Nanobody edits at an acidic surface of an FeS assembly SUF system protein

A loop proline, flanked by a tyrosine and acidic side chains, marked the site on the target, an FeS assembly SUF system protein. All structures and binding effects described here were computed, and none was measured.

Target sequence: MGDISEDQIMEQLEEVVDPEFDINIVDLGLIYEVTVEGNKVDILMTLTTRGCPFHGIFRDIINEELNKLDGVEEIDIELTFDPHWDPEMMSDEARREFGNIPGRSAF

Starting nanobody: QVQLQESGGGLVQAGGSLRLSCAASGSTSRILAMGWYRQAPGKQRELVAAIIVKHKKEYANSVKGRFTISRDNAANTVYLQMNSLKPEDTAVYYCNVRRYIRNGGSEDYWGQGTQVTVSS

Folding the sequences together gives this model.
Amino acid sequence: MGDISEDQIMEQLEEVVDPEFDINIVDLGLIYEVTVEGNKVDILMTLTTRGCPFHGIFRDIINEELNKLDGVEEIDIELTFDPHWDPEMMSDEARREFGNIPGRSAF
Amino acid sequence: QVQLQESGGGLVQAGGSLRLSCAASGSTSRILAMGWYRQAPGKQRELVAAIIVKHKKEYANSVKGRFTISRDNAANTVYLQMNSLKPEDTAVYYCNVRRYIRNGGSEDYWGQGTQVTVSS
Repeated sequence: MGDISEDQIMEQLEEVVDPEFDINIVDLGLIYEVTVEGNKVDILMTLTTRGCPFHGIFRDIINEELNKLDGVEEIDIELTFDPHWDPEMMSDEARREFGNIPGRSAF
Repeated sequence: QVQLQESGGGLVQAGGSLRLSCAASGSTSRILAMGWYRQAPGKQRELVAAIIVKHKKEYANSVKGRFTISRDNAANTVYLQMNSLKPEDTAVYYCNVRRYIRNGGSEDYWGQGTQVTVSS
């Protein structure tokens, strides 16, 4: 007890909301993989588009959220677009919410 | 390298059920797609079902509503629940695992295949 778990990291990441979609980044399907090795957290993630203007803000917000956890000392965030994100990567709940956002294209 | 262990095949009467599993071990980081293909005698290998990352699932039209794919991420294991089996589902079923490489690209790994035979 006291060791960082991947589940704890995922729960903390649920606090990070994509301001374009108003859906948290976990339910949006942006987190591809989380690895915890001792006090180091590695995150493999994507964005809904390559040109998302919030890329740097996500890195800062994720660092702030994860540093709230005791035992997190190092955070590495890797961005990938392979495989490409698409709306089917969202949770069922998020997919319903995505369809209700005015003015957003599906792809 | 990724090693695959398949199980769950066999002989079943039409209308029956089987559950296939495929566990990946070895270099399992970045395994973001897992699924099943099948090949019947005299036919080309075809996709049956795949799961990409956590929620994106793809099914062949011929199995929709009867087959369900799922993944246990902690165990790096993919499952195929096959219900309402028909003789035309008879084939060798192959696990496929795709590992994604930094800077793009991917590597495909294939199981040895497991026979599924559905009798009338």

Numbering is sequential along each chain and follows no antibody scheme. In the starting model, binder Leu32, Ile52 and Tyr100 surrounded that proline, target Pro83. Binder Arg30 and Arg102 paired with target Glu78, and binder Lys56 with target Asp86. Each step was made on, and compared with, the best design so far, called the reference. Edited residues always belong to the binder, and the partners they touch to the target.

Step 1 changed alanine 33 to threonine, isoleucine 52 to leucine, lysine 54 to arginine and glycine 104 to aspartate. Ile52 had rested on Pro83 and Gly104 had grazed Asp82, while the others lacked steady partners. The set was predicted to be advantageous and became the reference. The pose shifted, Leu52 stayed on Pro83, Arg54 reached Tyr32 and Met89, and binder Lys56 and Arg98 gained salt bridges to Glu88 and Asp82, respectively. Wider packing and charge pairing probably helped, though no edit was isolated.

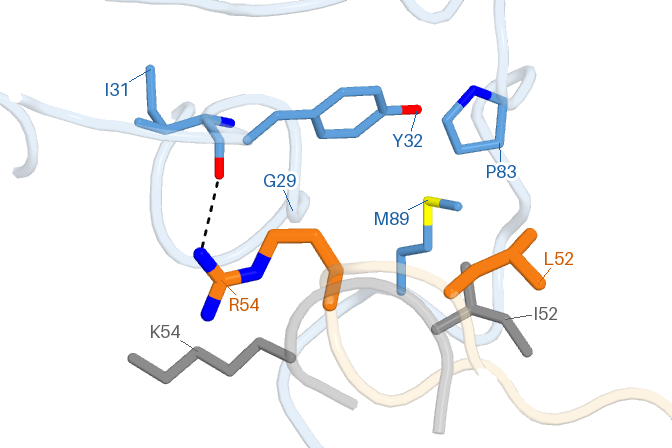
Lysine 54 to arginine and isoleucine 52 to leucine near target Tyr32, Pro83 and Met89, with old side chains gray, new ones orange and target residues blue. Throughout, dashed lines are the polar contacts of just the one model drawn; a bond that most other predictions lack is treated as absent in the text.

Step 2 combined leucine 52 to isoleucine, arginine 54 to glutamine, arginine 102 to tyrosine and serine 106 to alanine. Besides the CDR2 packing just described, these positions had supplied salt bridges from Arg102 to Asp76 and Glu78 and a hydrogen bond from Ser106 to Asp82. The combination was predicted to be severely damaging. No reliable pose emerged, perhaps because CDR3 had lost polar anchors.

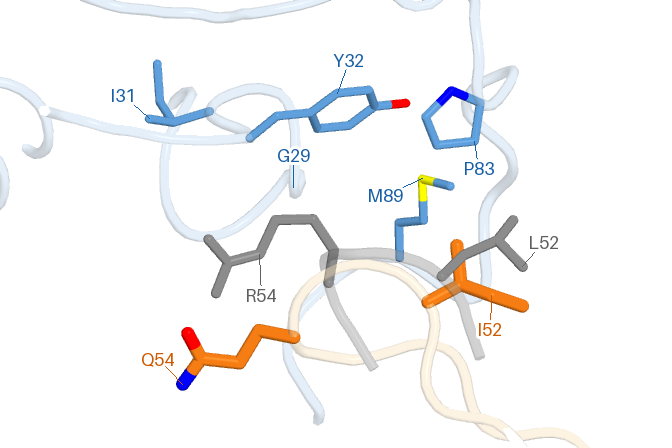
Arginine 54 to glutamine and leucine 52 to isoleucine beside target Tyr32, Pro83 and Met89.

Step 3 changed arginine 30 to glycine, leucine 52 to isoleucine and arginine 102 to serine. Both arginines had paired with Glu78, and the Arg30 backbone had bonded to Glu33. These edits were predicted to be highly damaging. The binder could not be placed with confidence, possibly because it brought less positive charge to an acidic patch.

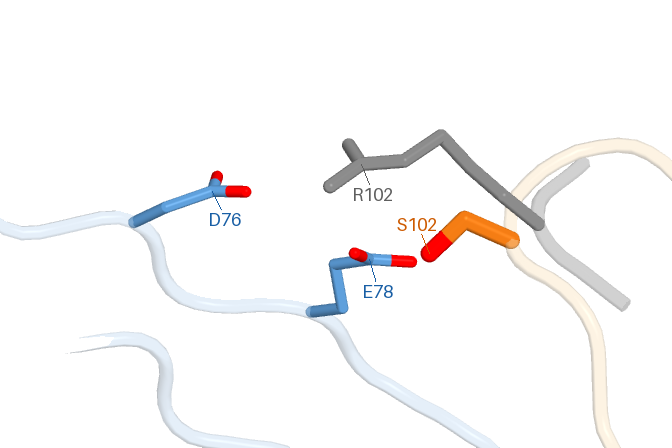
Arginine 102 to serine near target Asp76 and Glu78, with the variant overlaid on the reference pose.

Step 4 changed arginine 30 to tyrosine, leucine 32 to aspartate, valine 53 to leucine and tyrosine 100 to aspartate. Arg30 had held Glu33 and Glu78, while the others together covered Tyr32, Leu44, Glu78, Thr80 and Pro83. The result was predicted to be severely damaging. The binder adopted a different pose, with both new aspartates near the like-charged Asp27. Carboxylates probably suited neither the original hydrophobic patch nor its acidic rim.

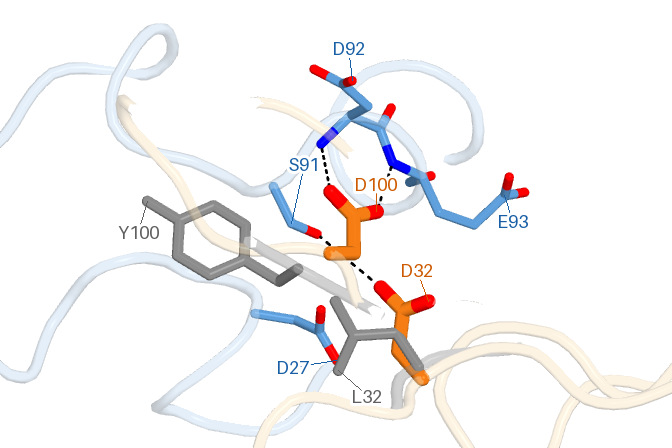
Tyrosine 100 to aspartate and leucine 32 to aspartate near target Asp27, Ser91 and Asp92, with the old binder overlaid on the new pose.

In step 5, the edits were arginine 30 to valine, arginine 54 to asparagine and arginine 102 to glycine. Arg54 had lain against Tyr32 and Met89, and the other arginines had flanked Glu78. Replacing them was predicted to be very damaging. The pose was uncertain, leaving lost charge complementarity as only a plausible cause.

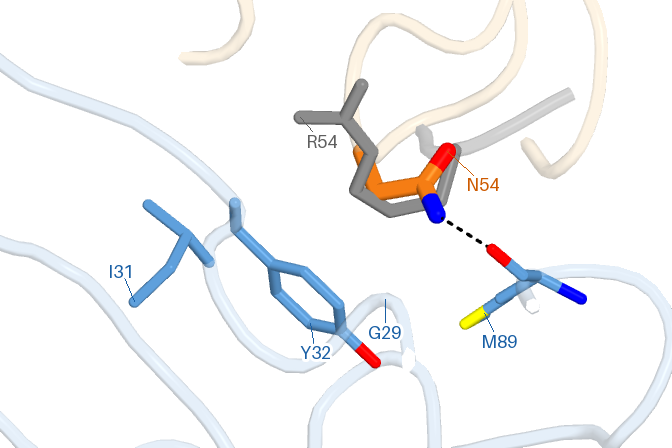
Arginine 54 to asparagine beside target Tyr32 and Met89.

Step 6 changed leucine 52 to glutamine, arginine 54 to asparagine, lysine 56 to glutamine and arginine 98 to lysine. The old CDR2 residues had spanned Tyr32, Pro83, Asp86, Glu88 and Met89, and Arg98 had paired with Asp82. This too was predicted to be severely damaging, and gave no dependable pose. Neutral amides may have substituted poorly for hydrophobic and charged groups.

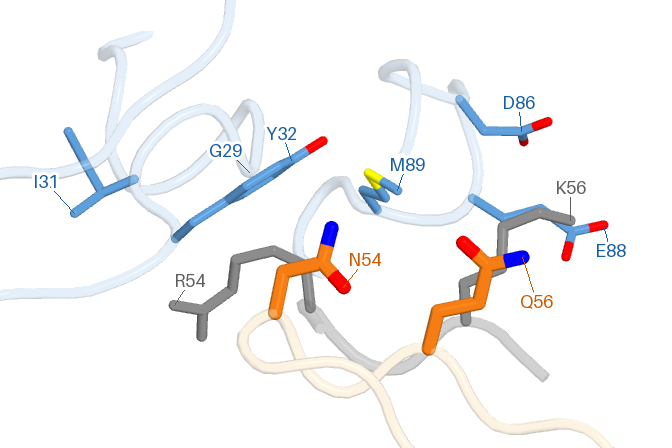
Arginine 54 to asparagine and lysine 56 to glutamine near target Tyr32, Asp86, Glu88 and Met89.

Step 7 paired leucine 52 to isoleucine, at Pro83, with lysine 57 to threonine, where the lysine had only brushed Glu88. The pair was predicted to be damaging. Ile52 still met Pro83, but binder Arg54 left Tyr32 and Met89, and binder Lys56 lost its bridge to Glu88. Both new side chains branch close to the backbone, which may have disturbed CDR2.

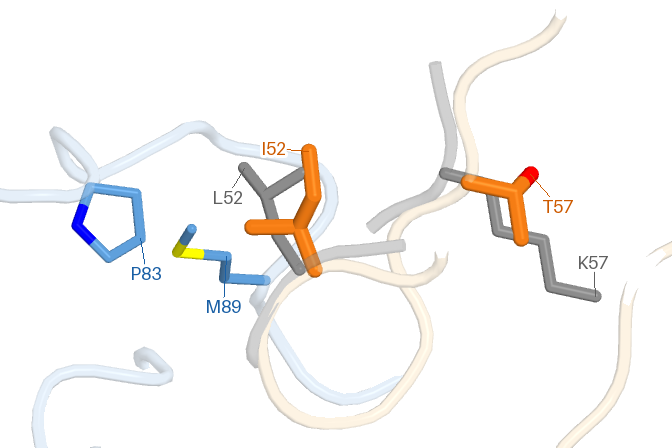
Leucine 52 to isoleucine and lysine 57 to threonine with target Pro83 and Met89.

Step 8 changed arginine 30 to leucine, leucine 32 to phenylalanine, lysine 56 to asparagine and arginine 102 to tyrosine. Leu32 had sat among Tyr32, Leu44 and Pro83, and the others had all formed salt bridges. The exchange was predicted to be highly damaging. No trustworthy pose was found, and either lost charge or crowding by the phenyl ring could have contributed.

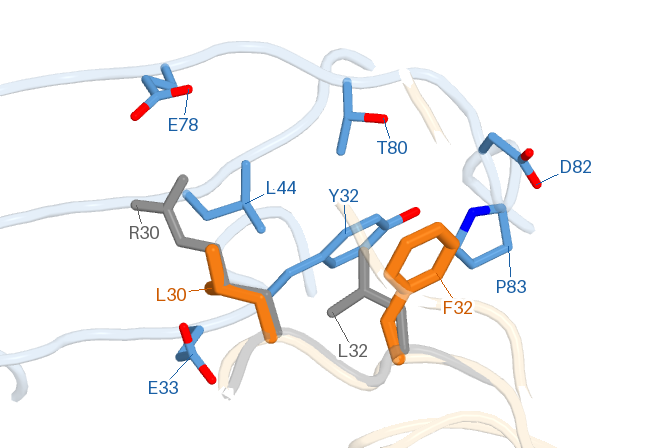
Leucine 32 to phenylalanine and arginine 30 to leucine, overlaid on the reference pose near target Tyr32, Leu44, Glu78 and Pro83.

Step 9 brought methionine 34 to leucine, leucine 52 to isoleucine and arginine 102 to serine. Met34 had no steady partner, Leu52 had touched Pro83, and Arg102 had bridged Asp76 and Glu78. Together they were predicted to be severely damaging. Ser102 scarcely reached Glu78, and binder Arg54 and Lys56 came away from Met89. A short, neutral serine apparently could not replace arginine, although looser CDR2 packing may also have mattered.

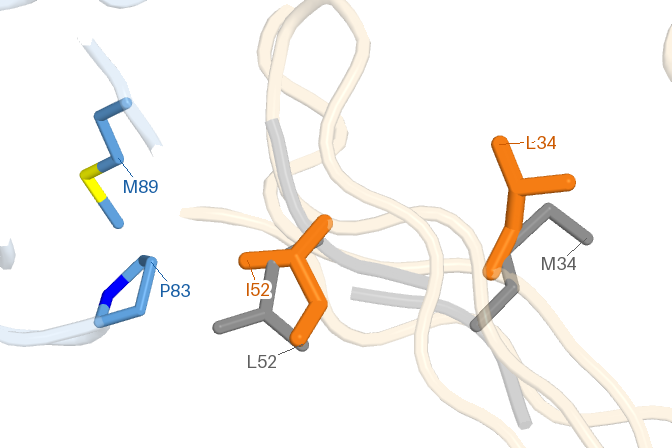
Leucine 52 to isoleucine and methionine 34 to leucine with target Pro83 and Met89.

Step 10 changed leucine 32 to valine, arginine 54 to tyrosine, lysine 57 to arginine and tyrosine 100 to isoleucine. Leu32 and Arg54 had shared target Tyr32, Lys57 had skimmed Glu88, and Tyr100 had hydrogen-bonded to Glu78. The net effect was predicted to be damaging. Tyr54 added contacts with Gly29 and Ile31, but Val32 kept only Pro83 and Ile100 could not bond to Glu78. The losses presumably outweighed the gains.

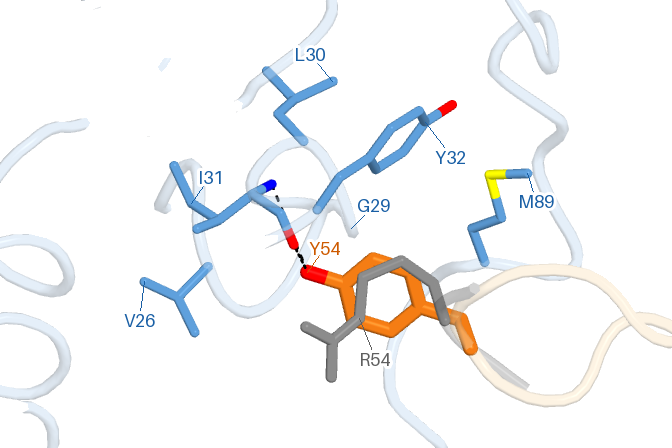
Arginine 54 to tyrosine among target Gly29, Ile31, Tyr32 and Met89.

Step 11 combined histidine 55 to glycine, tyrosine 100 to histidine and asparagine 103 to glycine. Only Tyr100 had made steady contact, with Leu44, Glu78 and Thr80. Predicted to be advantageous, these edits were carried into the reference. His100 retained Leu44 and the bond to Glu78, while the Gly103 backbone also bonded to Glu78. Glycine's flexibility may have let CDR3 approach this strand, offsetting contacts lost by binder Lys56.

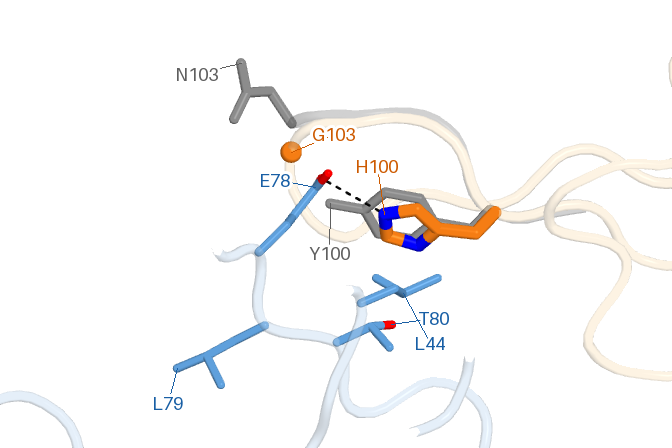
Tyrosine 100 to histidine and asparagine 103 to glycine near target Leu44, Glu78 and Thr80.

Step 12 changed threonine 33 to tyrosine, leucine 52 to tyrosine, arginine 102 to lysine and serine 106 to leucine. Thr33 and Leu52 had adjoined Pro83, Arg102 had paired with Asp76 and Glu78, and Ser106 had bonded to Asp82. The set was predicted to be damaging. Lys102 touched Glu78 without a salt bridge, and Leu106 only grazed Asp82. Weaker polar pairing was a likely cause, even with the charge at 102 preserved.

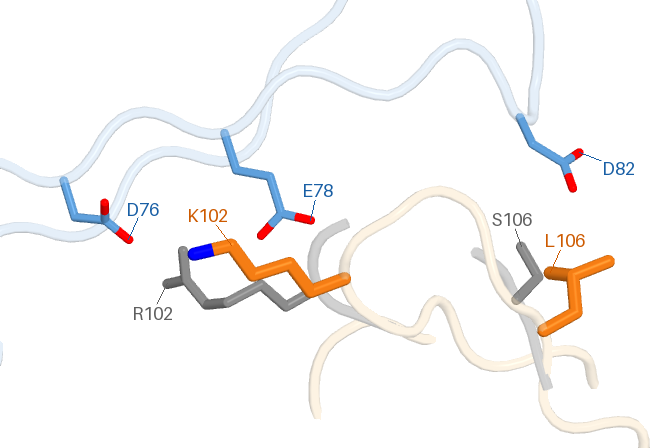
Arginine 102 to lysine and serine 106 to leucine near target Asp76, Glu78 and Asp82.

Step 13 introduced arginine 54 to asparagine, isoleucine 101 to valine and aspartate 104 to glycine. Arg54 had covered Tyr32 and Met89, Ile101 had brushed Glu78, and Asp104 in this reference had bonded to Thr80 and the Phe81 backbone. The outcome was predicted to be severely damaging. Asn54 kept its neighbours, but Gly104 lost those bonds and binder Leu32 slipped off target Tyr32. The aspartate may have helped seat CDR3.

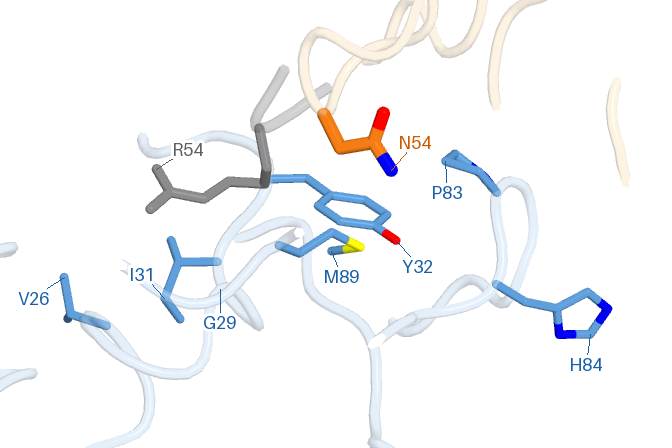
Arginine 54 to asparagine with target Tyr32, Pro83 and Met89.

Step 14 changed arginine 54 to glutamine, at Tyr32 and Met89, and serine 106 to arginine, at Asp82. The pair was predicted to be tolerated, with essentially no change, and was not carried forward. Gln54 kept the packing and bonded to the Ile31 backbone. Arg106 bridged to Asp82 as binder Arg98 let go, suggesting an even trade.

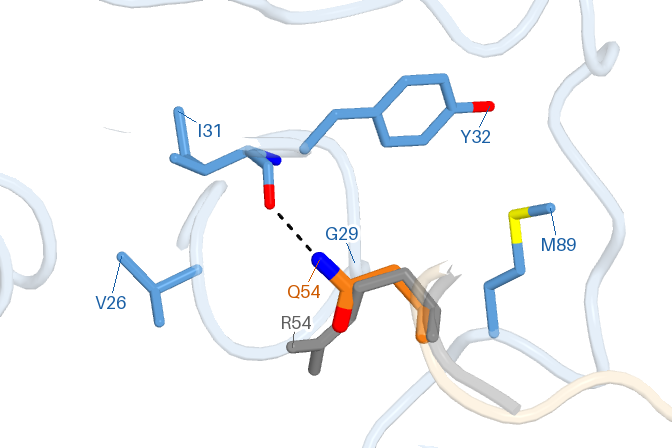
Arginine 54 to glutamine among target Gly29, Ile31, Tyr32 and Met89.

Step 15 joined arginine 54 to phenylalanine with lysine 56 to arginine. The old residues had rested on Tyr32 and Met89, and on Asp86 and Glu88, respectively. This was predicted to be highly damaging. Yet Phe54 preserved the packing and Arg56 bridged to Asp86 and Glu88, so the contacts did not explain the result.

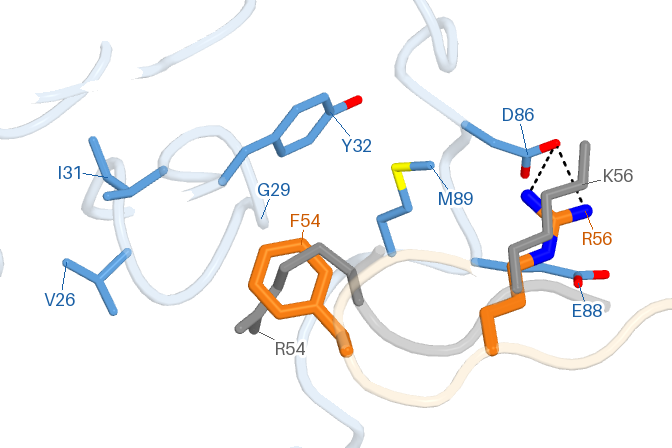
Arginine 54 to phenylalanine and lysine 56 to arginine near target Tyr32, Asp86, Glu88 and Met89.

Step 16 reverted arginine 54 to lysine, histidine 100 to tyrosine and aspartate 104 to glycine. Arg54 had met Tyr32 and Met89, His100 had met Leu44 and Glu78, and Asp104 had held Thr80 and Phe81. The reversions were predicted to be severely damaging. No pose was convincing, though losing the aspartate's bonds was again a possible cause.

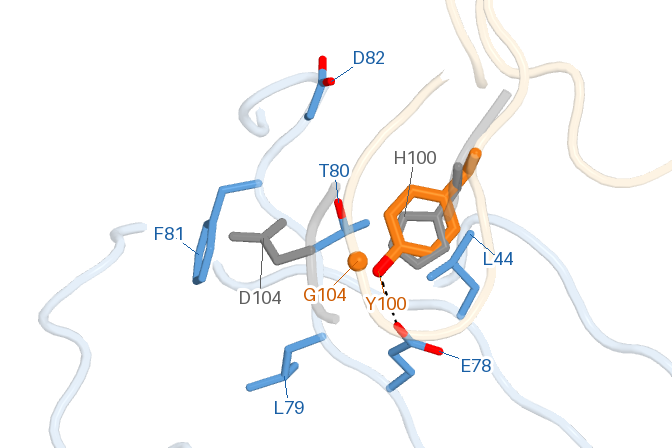
Histidine 100 to tyrosine and aspartate 104 to glycine near target Leu44, Glu78, Thr80 and Phe81.

Step 17 changed threonine 33 to alanine, leucine 52 to isoleucine, arginine 54 to lysine and histidine 100 to tyrosine. The first three had lain around Pro83, Tyr32 and Met89, and His100 against Leu44 and Glu78. The group was predicted to be very damaging. Most contacts survived, but binder Gly103 lost its backbone bond to Glu78, which only partly accounted for so large an effect.

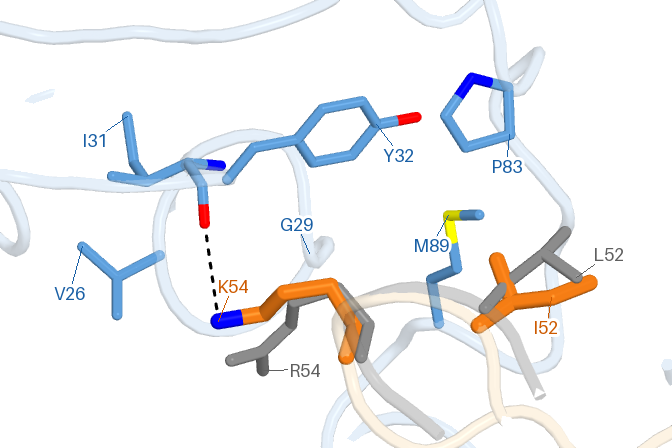
Arginine 54 to lysine and leucine 52 to isoleucine near target Tyr32, Pro83 and Met89.

Step 18 changed arginine 30 to glycine and glycine 105 to tyrosine. Arg30 had bridged to Glu33 and Glu78 and leaned on Leu44, whereas Gly105 had no steady partner. The pair was predicted to be advantageous and entered the reference. Gly30 kept the backbone bond to Glu33, Tyr105 made no lasting contact, binder Arg54 reached Gly29, and binder Gly103 gained a backbone bond to Thr80. The loops may have settled closer. In hindsight, the damage in step 3 more likely involved its edits at 52 and 102.

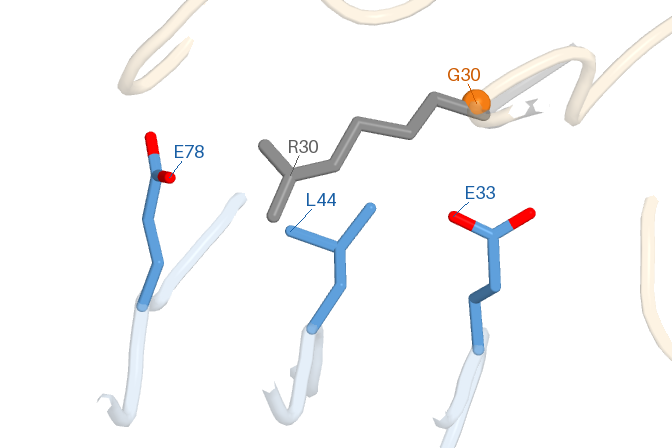
Arginine 30 to glycine near target Glu33, Leu44 and Glu78.

Step 19 changed leucine 52 to isoleucine, glycine 103 to lysine and aspartate 104 to asparagine. Leu52 had touched Pro83, Gly103 had bonded to Glu78 and Thr80, and Asp104 had engaged Phe81 and formed a salt bridge with Arg50. These edits were predicted to be severely damaging, and no reliable pose remained. Lysine may have restricted the loop, while asparagine lacked the charge to pair with target Arg50.

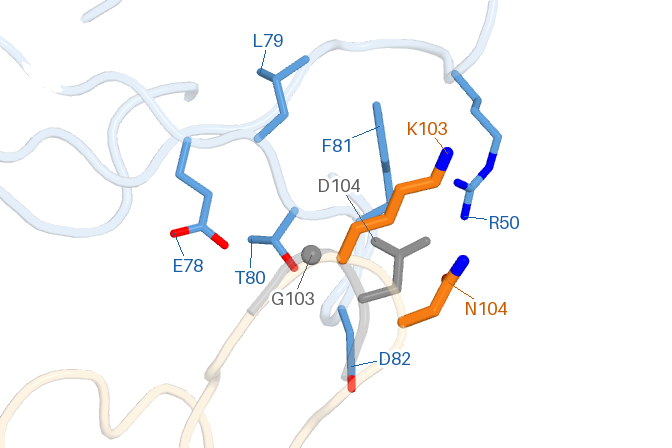
Glycine 103 to lysine and aspartate 104 to asparagine, overlaid on the reference pose near target Arg50, Glu78, Thr80 and Phe81.

The best design came from step 18 and carried the edits of steps 1, 11 and 18. It was predicted to be far better than the start, with moderate confidence in its modelled interface.

Final nanobody: QVQLQESGGGLVQAGGSLRLSCAASGSTSGILTMGWYRQAPGKQRELVAAILVRGKKEYANSVKGRFTISRDNAANTVYLQMNSLKPEDTAVYYCNVRRHIRGDYSEDYWGQGTQVTVSS

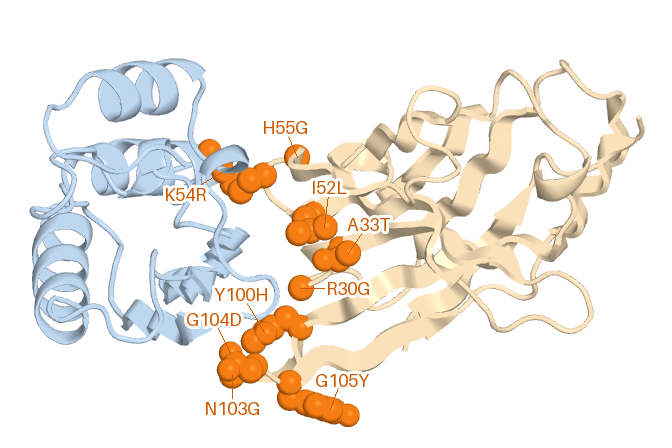
The final complex, with the target pale blue, the binder pale orange and side chains that differ from the start as orange spheres.

The predictions favored a hydrophobic centre with a polar rim, although grouped edits left each residue's role an inference. Binder Leu32, Leu52 and Val53 together covered target Tyr32, Leu44 and Pro83. Around them, binder Lys56 paired with Asp86, and binder Arg98 and Ser106 with Asp82. Position 54 suited arginine against Tyr32 and Met89, with glutamine tolerated in one combination. Along target Glu78 to Phe81, the favored CDR3 offered a hydrogen-bonding histidine at 100, a flexible glycine at 103 and an aspartate at 104 that also reached target Arg50.

The predictions argued against aspartates at binder positions 32 and 100 and against removing several basic residues at once. Every step that replaced binder Leu32, Leu52, Lys56, Arg102 or Asp104 was predicted to be damaging, although Arg102 was not among the final model's steady contacts. Not every salt bridge was needed, since the favored design held target Glu33 through only the backbone of a glycine at position 30.